# Reshaping a minibinder for an archaeal deoxycytidine deaminase

The target, deoxycytidine deaminase from Archaea: MFEPGSVVAEHITPVSEAQVQPNGVDLTAAAIYEQTEPGRIGTDGKTVGDRREIDADEGVFALAPGAYVLQYTETVHIPDGHVGFIYPRSSLMRNSCMLHTAVWDAGYEGKGEGLLEVHHEIEIEEDARVGQIVLADADHDDTYEGGYQGERIE

The starting binder: HHDSESSSSLSEEERQELFRQSEQLAEQFEALLQQYNETGDPEISKQAFEVFAQMAAIERKLAQ

The two are predicted to dock like this:
């Protein structure tokens, strides 16, 4: 079961009425970073490379083509028995910009980050709505994950 | 895999098509969520997850 946006909003801070949609809550852009040093993925540990915060000039992030990390404004708590799904707003894709989808597990609490790929220069305002989060039941997720086609004989 | 099969860079036309497909998938995802809220049909929710997975696949192609 996917929850209505009013229920999703109960788990998000801050949230305004304008962010609440029928099926989810819009998330906004608080900060954008560019990685400046390599990270490392090891067999028993990982490090994130150094990064620089992109300055917003008069409240606007002006981005050249490249890969960035976008930090959302909102703190999200994924309640027990639920999974969060984040997907980009279509206006980004219309401007050759992709904010990657994400899946957040039950018990997660924090400000999320998303990979932002800019393929043509774009301006993004601070606090612009860039993605949406929806919440689904764990039973819903189990149905999807348990489905080998041969196991679901009708 | 990432290197060899994707060493042919995406043309601007191919990239524009992937963005168009991703936009369509996002619209389909929203429509399926609305249908699920109206029906409670688990087949609709399964379709929504499949569409979400397709959006993730487009993202990987664009990241090459």
């Amino acid at each position: 079961m996917f929850e209505p946006g009013s229920v999703v909003a109960e788990h998000i801070t801050p949230v305004s009425e304008a962010q609440v949609q029928p099926n989810g809550v819009d998330l906004t852009a608080a900060a954008i970073y560019e990685q400046t040093e390599p990270g490392r993925i090891g067999t028993d540990g990982k490090t994130v490379g150094d990064r620089r915060e992109i300055d917003a000039d008069e409240g606007v992030f002006a981005l050249a083509p490249g890969a960035y990390v976008l930090q959302y404004t909102e703190t999200v708590h994924i309640p027990d028995g639920h999974v969060g799904f984040i997907y980009p707003r279509s206006s980004l894709m219309r401007n050759s910009c992709m904010l990657h989808t994400a899946v957040w597990d039950a018990g997660y609490e924090g400000k999320g980050e998303g990979l932002l790929e800019v393929h043509h220069e774009i301006e993004i305002e601070e606090d612009a709505r860039v993605g949406q989060i929806v919440l689904a039941d764990a039973d819903h997720d189990d149905t999807y994950e348990g489905g080998y086609q041969g196991e679901r004989i009708e | 895999h990432h290197d060899s099969e994707s060493s042919s860079s995406l043309s601007e036309e191919e990239r524009q098509e992937l963005f168009r497909q991703s936009e369509q998938l996002a619209e389909q995802f929203e429509a399926l969520l609305q249908q699920y809220n109206e029906t409670g049909d688990p087949e609709i929710s399964k379709q929504a997850f499949e569409v979400f997975a397709q959006m993730a696949a487009i993202e990987r192609k664009l990241a090459q």

All structures and outcomes here come from computer prediction, not from laboratory measurement.

## Variant 1

What happens with serine in place of Ala48, in the binder's second helix?

Prediction: The variant is about as good a predicted binder as the start, which remains the working design. Both small side chains rest against the target's Phe2. Elsewhere, binder Met55 gains contact with target Thr101, while binder Glu30 loses its hydrogen bond to target Tyr87.

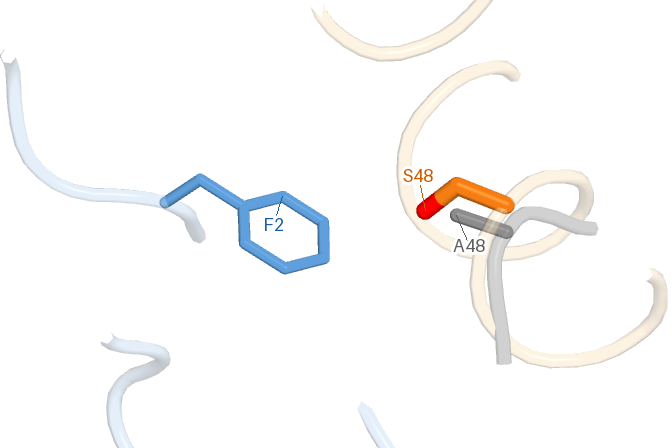
Serine in place of Ala48 beside target Phe2, with the old side chain gray, the new one orange and the target blue. The close-ups each come from a single predicted structure, whose polar contacts are dashed; the discussion ignores those that don't recur across predictions.

## Variant 2

What about asparagine in place of Lys46, valine in place of Ala53 and arginine in place of Glu59, all in the second helix?

Prediction: This is a far poorer predicted binder, and it cannot be placed reliably on the target. Lys46 only grazed target Tyr144, and Ala53 had no consistent contact. Glu59 lay against target Met98, His100 and Thr101, hydrogen bonding to the threonine. Reversing its charge is the likeliest problem, though the replacements cannot be judged separately.

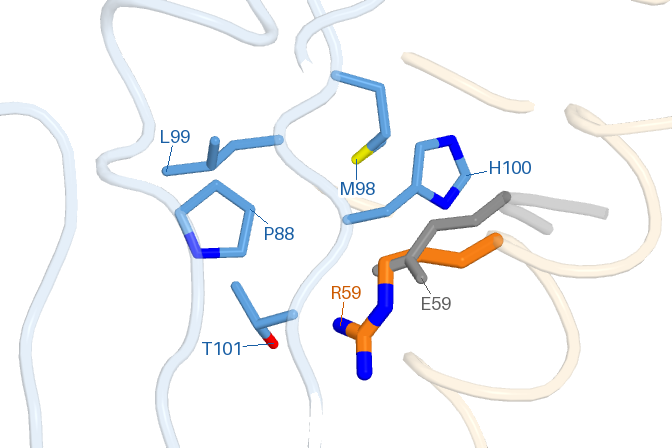
Arginine in place of Glu59, with target Met98, His100 and Thr101.

## Variant 3

How does the binder fare with aspartate in place of Glu59?

Prediction: Predicted binding is essentially unchanged, and the working design stays. Aspartate is one carbon shorter and no longer lies against target Met98, but it still touches His100 and hydrogen bonds to Thr101, including its backbone. Keeping the carboxylate seems sufficient in this setting.

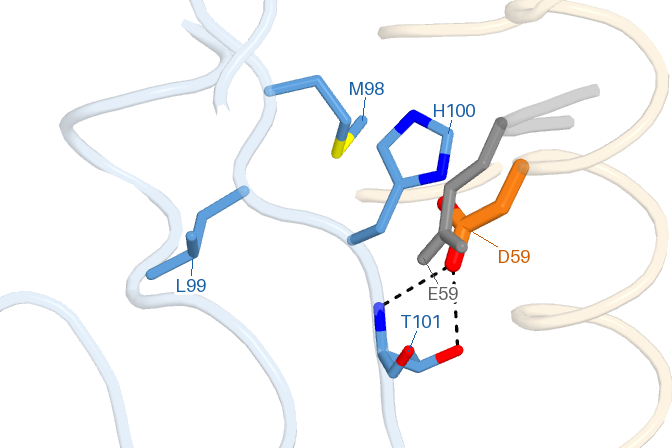
Aspartate in place of Glu59, with target Met98, His100 and Thr101.

## Variant 4

What does leucine in place of Phe52, midway along the second helix, do?

Prediction: It gives a poorer predicted binder, whose position on the target is uncertain. The phenylalanine ring covered target Phe85, Ile86, Thr101 and Val103. Leucine is also hydrophobic, but its smaller, branched side chain probably cannot cover that patch as a broad ring does.

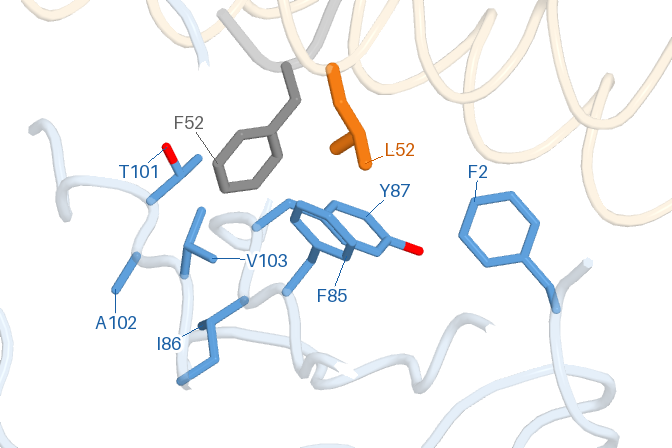
Leucine in place of Phe52, with target Phe85, Ile86, Thr101 and Val103.

## Variant 5

And valine in place of Leu33, late in the first helix?

Prediction: This is a better predicted binder and becomes the working design. Valine keeps leucine's contacts with target Phe2 and Asn23, and binder Asn37, a helical turn away, now meets Phe2 too. The shorter side chain may let this end of the helix settle closer to the target's N-terminal loop.

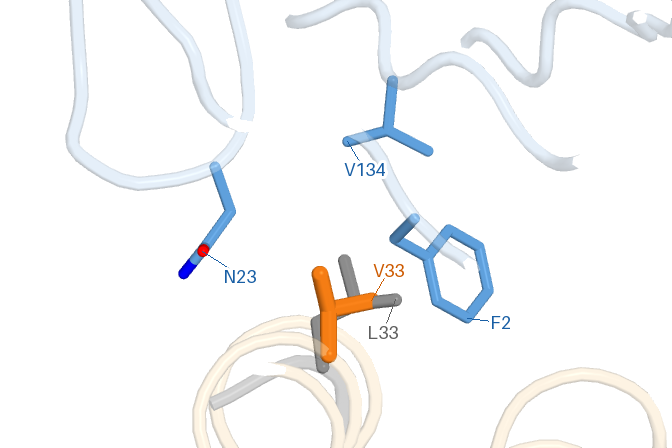
Valine in place of Leu33, with target Phe2, Asn23 and Val134.

## Variant 6

What follows from glycine in place of Glu23, in the middle of the first helix?

Prediction: A poorer predicted binder results. Glu23 lay along target Ser90, Met93 and Arg94 and formed a salt bridge with the arginine. Glycine merely brushes the first two, and the binder's hydrogen bonds from Glu30 to target Tyr87 and from Gln34 to target Asn23 also disappear. The lost charge pair and glycine's tendency to loosen helices could both contribute.

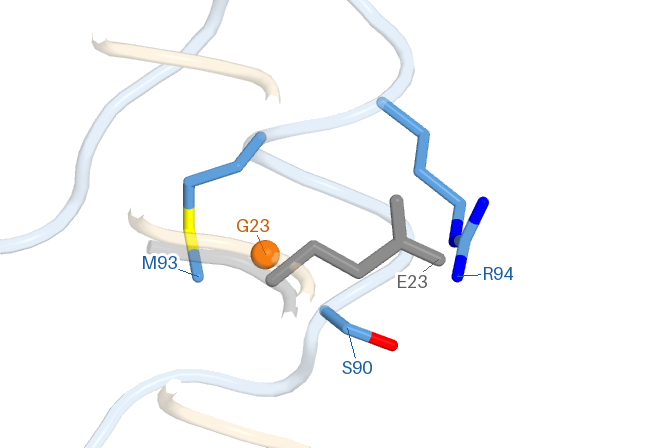
Glycine in place of Glu23, with target Ser90, Met93 and Arg94.

## Variant 7

How does isoleucine in place of Phe29, in the first helix, compare?

Prediction: It makes a far poorer predicted binder, with no dependable placement. Phe29 sat against Tyr87 and Val134 on the target's strands. Isoleucine stays nonpolar but lacks the ring's reach and flat face, which this surface appears to need.

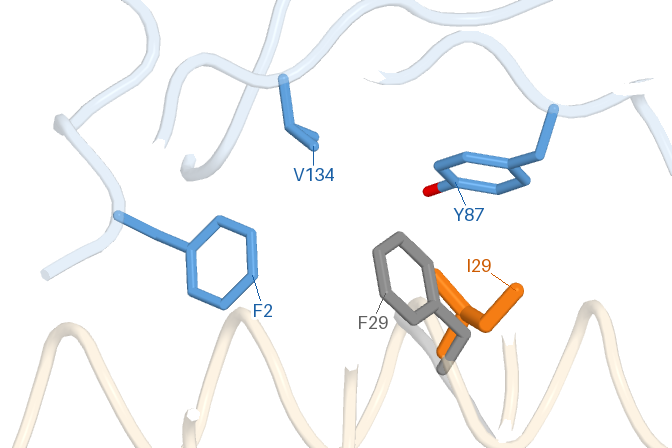
Isoleucine in place of Phe29, with target Phe2, Tyr87 and Val134.

## Variant 8

What is the effect of valine in place of Ala26, also in the first helix?

Prediction: The variant is a better predicted binder and takes over as the working design. Alanine only skimmed target Tyr87, Pro88 and Met93, whereas valine presses against Tyr87 and Met93. Its extra methyl groups plausibly fill a hydrophobic gap, outweighing the loss of binder Glu27's salt bridge to target Arg94.

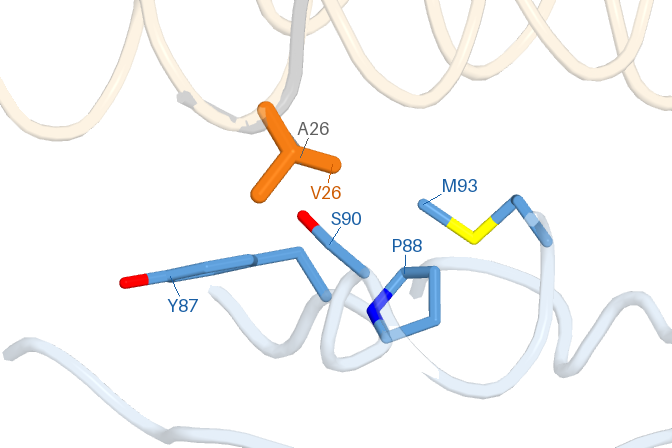
Valine in place of Ala26, with target Tyr87, Pro88 and Met93.

## Variant 9

What if the first helix carries threonine in place of Phe19, leucine in place of Phe29 and isoleucine in place of Tyr36?

Prediction: The result is a far poorer predicted binder that finds no reliable position. Phe19 had covered target Met93, Ser96, Cys97, Met98 and His119, and Phe29 had met Tyr87 and Val134. Tyr36 lay against target Met1 and Phe2, hydrogen bonding to the Met1 backbone. Given variant 7, losing the ring at 29 might suffice to explain this, leaving the other replacements unjudged.

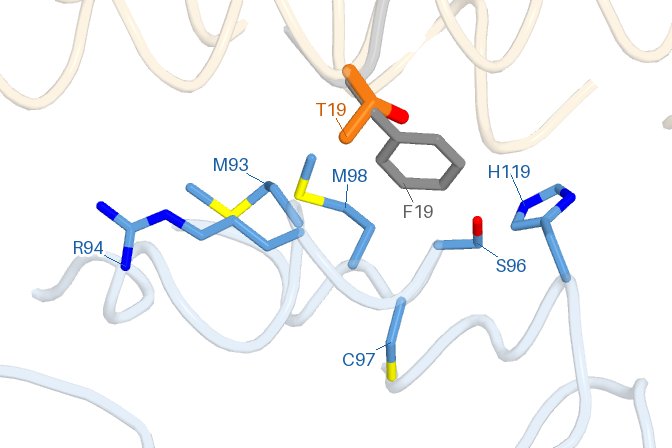
Threonine in place of Phe19 near target Met93, Met98 and His119, with the variant laid onto the earlier design's pose.

## Variant 10

What comes of tryptophan in place of both Ser22 and Glu23, plus aspartate in place of Asn37, all in the first helix?

Prediction: Together they make a far poorer predicted binder. Trp22 meets target Pro88, Met93 and Met98, where serine made little contact. Trp23 touches target Met93 and Arg94 but cannot form the salt bridge. Asp37 stays against target Asn23, yet loses asparagine's hydrogen bonds to it and to the Phe2 backbone. Binder Val26 also leaves target Tyr87. The bulky rings may displace the helix, but no single cause is isolated.

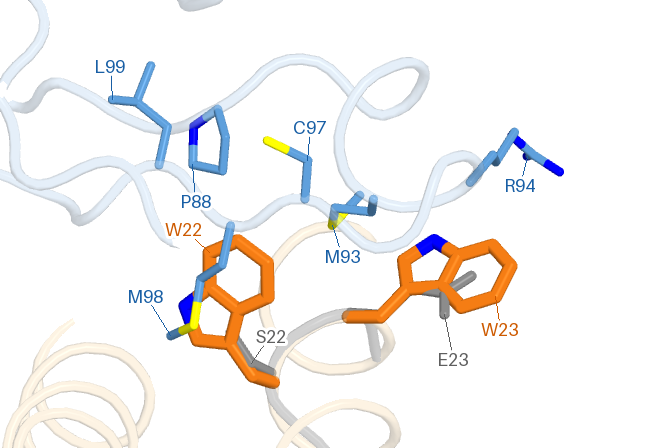
Tryptophans in place of Ser22 and Glu23 near target Pro88, Met93, Arg94 and Met98, with the old binder laid onto the new pose.

## Variant 11

What happens with serine in place of Glu59?

Prediction: This variant is a far poorer predicted binder. Serine still touches target His100, but the contact with Met98 and the hydrogen bonds to Thr101 are gone. Aspartate kept those bonds in variant 3, suggesting that serine's short, neutral side chain cannot do the carboxylate's job.

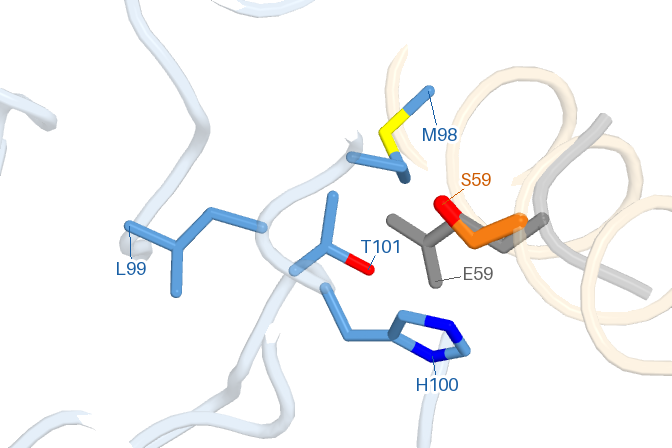
Serine in place of Glu59, with target Met98, His100 and Thr101.

## Variant 12

How about isoleucine in place of Met55, in the second helix?

Prediction: Isoleucine yields a poorer predicted binder. Methionine reached target Tyr87, while isoleucine touches Thr101 instead. Binder Glu27 regains its salt bridge to target Arg94, evidently without compensating. A long, flexible side chain may span this space better than one branched near the backbone.

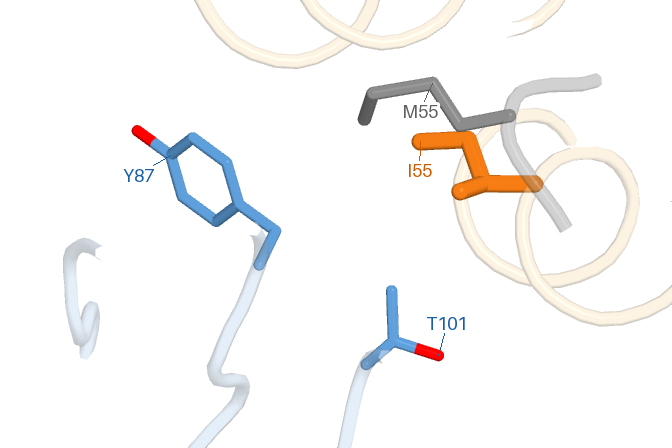
Isoleucine in place of Met55, with target Tyr87 and Thr101.

## Variant 13

What of valine in place of Phe29 and aspartate in place of Glu30, with phenylalanine in place of Leu62 near the binder's C-terminus?

Prediction: The combination is a far poorer predicted binder. Val29 keeps target Tyr87 but loses Val134. Asp30 still hydrogen bonds to Tyr87 without lying against it, and Phe62 adds target Glu117 to the existing Met98 contact. Binder Asn37 also loses its hold on target Phe2. Removing the ring at 29 is again a suspect, though the other replacements may share the cost.

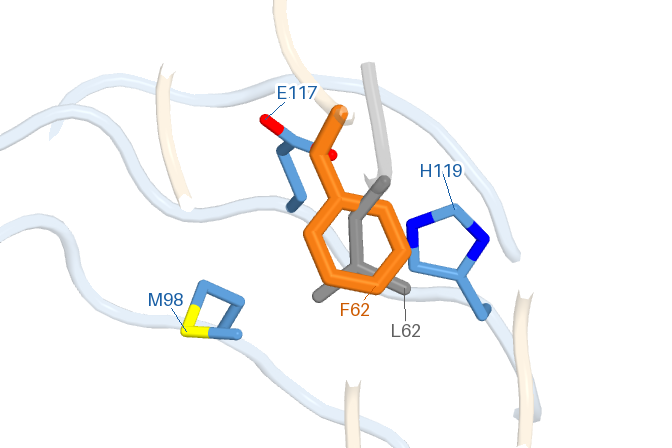
Phenylalanine in place of Leu62, with target Met98, Glu117 and His119.

## Variant 14

What changes with histidine in place of Phe52?

Prediction: The variant is a poorer predicted binder. Histidine keeps contact with target Phe85 and Thr101 and trades close packing against Ile86 for a hydrogen bond to its backbone. Burying a polar ring may cost more than that bond returns. Taken with leucine's result, this suggests the patch prefers a ring that is also hydrophobic.

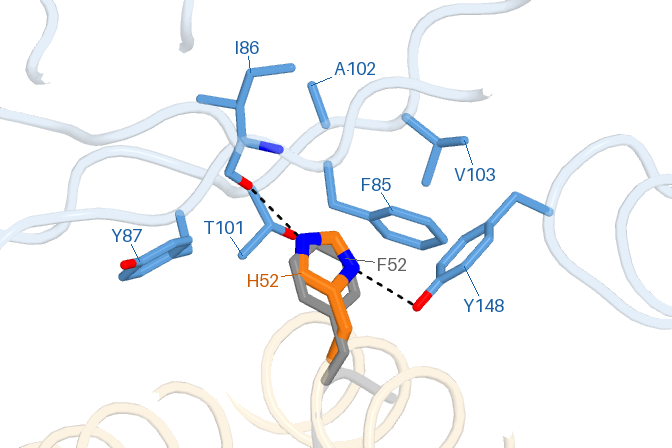
Histidine in place of Phe52, with target Phe85, Ile86 and Thr101.

## Variant 15

How does aspartate in place of Glu59 fare now that the binder carries Val26 and Val33?

Prediction: This time it is a poorer predicted binder. As before, aspartate keeps target His100 and the hydrogen bonds to Thr101 while losing Met98. Now, however, binder Tyr36 and Asn37 also lose their hydrogen bonds to the backbone of target Met1 and Phe2. The shorter side chain may shift the whole binder, since local contacts do not explain the difference from variant 3.

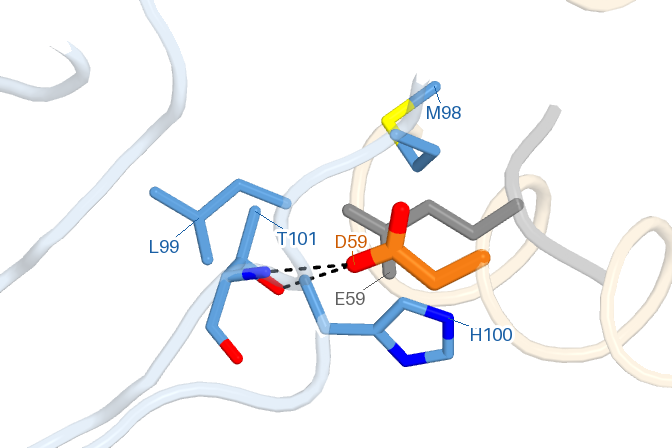
Aspartate in place of Glu59, with target Met98, His100 and Thr101.

## Variant 16

What happens with leucine in place of Phe19, asparagine in place of Tyr36 and isoleucine in place of Asn37?

Prediction: This is a better predicted binder, and all three replacements enter the working design. Leu19 keeps target Met93 and Ser96 but gives up Cys97, Met98 and His119. Asn36 stays against target Met1 and Phe2, its hydrogen bond moving from the backbone of the first to that of the second. Ile37 forgoes asparagine's hydrogen bonds but lies against target Phe2, Glu3, Pro4 and Asn23. Binder Phe29 and Ser45 also reach Phe2. Fuller enclosure of that ring may explain the gain, though no one replacement can be credited.

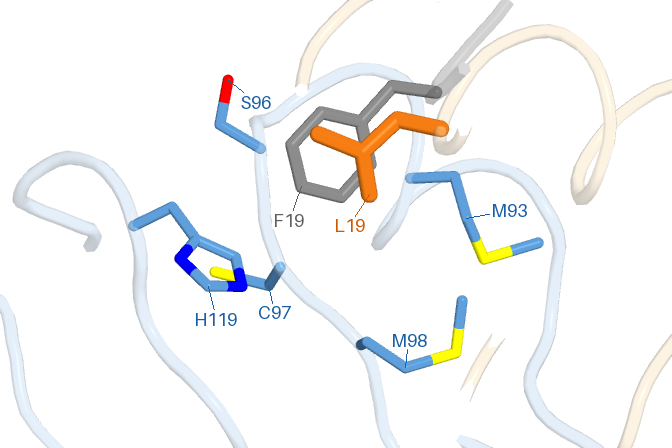
Leucine in place of Phe19, with target Met93, Ser96, Cys97, Met98 and His119.

## Variant 17

What does glycine in place of Leu19 do?

Prediction: It leaves a far poorer predicted binder. Leucine sat against target Met93 and Ser96, while glycine only grazes Met93 and Arg94. Binder Ser22 picks up Met93, but Glu23 and Val26 lose it, and Gln16 loses its hydrogen bond to target Ser96. A sizeable hydrophobic side chain here probably seats this whole stretch of helix.

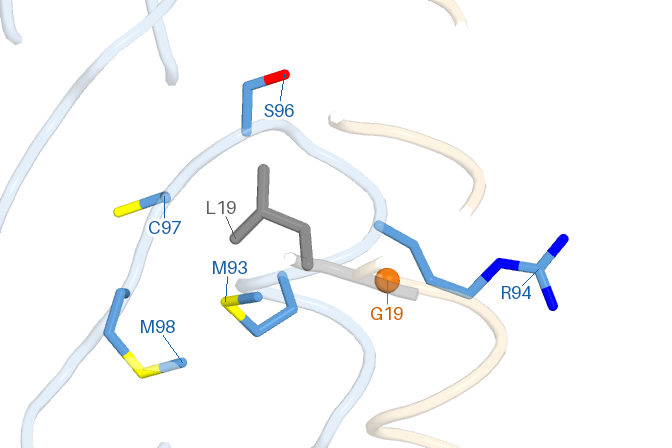
Glycine in place of Leu19, with target Met93, Arg94 and Ser96.

## The final design

Variant 16 is the best overall, a far better predicted binder than the start, with a confidently modelled interface. It carries Leu19, Val26, Val33, Asn36 and Ile37.

Its sequence: HHDSESSSSLSEEERQELLRQSEQLVEQFEALVQQNIETGDPEISKQAFEVFAQMAAIERKLAQ

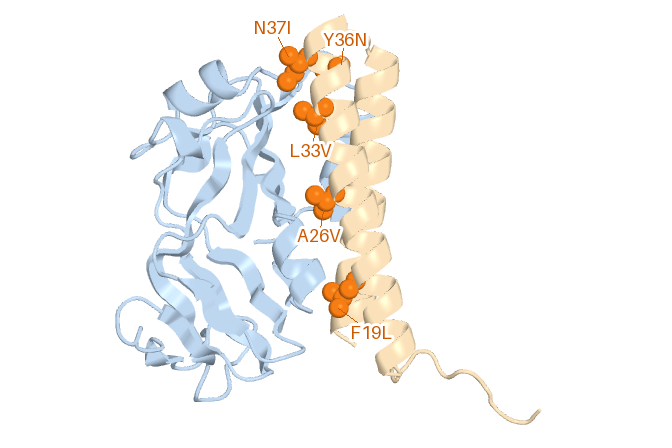
The final complex, with the target pale blue, the binder pale orange and the side chains that differ from the start as orange spheres.

## What this target wants

The predictions favor hydrophobic rings over the target's strands: binder Phe29 against Tyr87 and Val134, and Phe52 against Phe85, Ile86 and Thr101. Around target Tyr87 and Met93, they favor valine at binder position 26, flexible methionine at 55 and a substantial nonpolar side chain at 19. Around target Phe2, they favor compact valine at 33, along with Asn36 and Ile37, which were favorable as a set with Leu19.

The preferred polar anchors are binder Glu23, paired with target Arg94, and Glu59, hydrogen bonded to target Thr101. Aspartate at 59 was tolerated only in the starting design.

The predictions argue against aliphatic side chains at 29, leucine or histidine at 52, isoleucine at 55, serine at 59 and glycine at 19 or 23. Arginine at 59 and tryptophans at 22 and 23 are also suspect, although they appeared only alongside other replacements.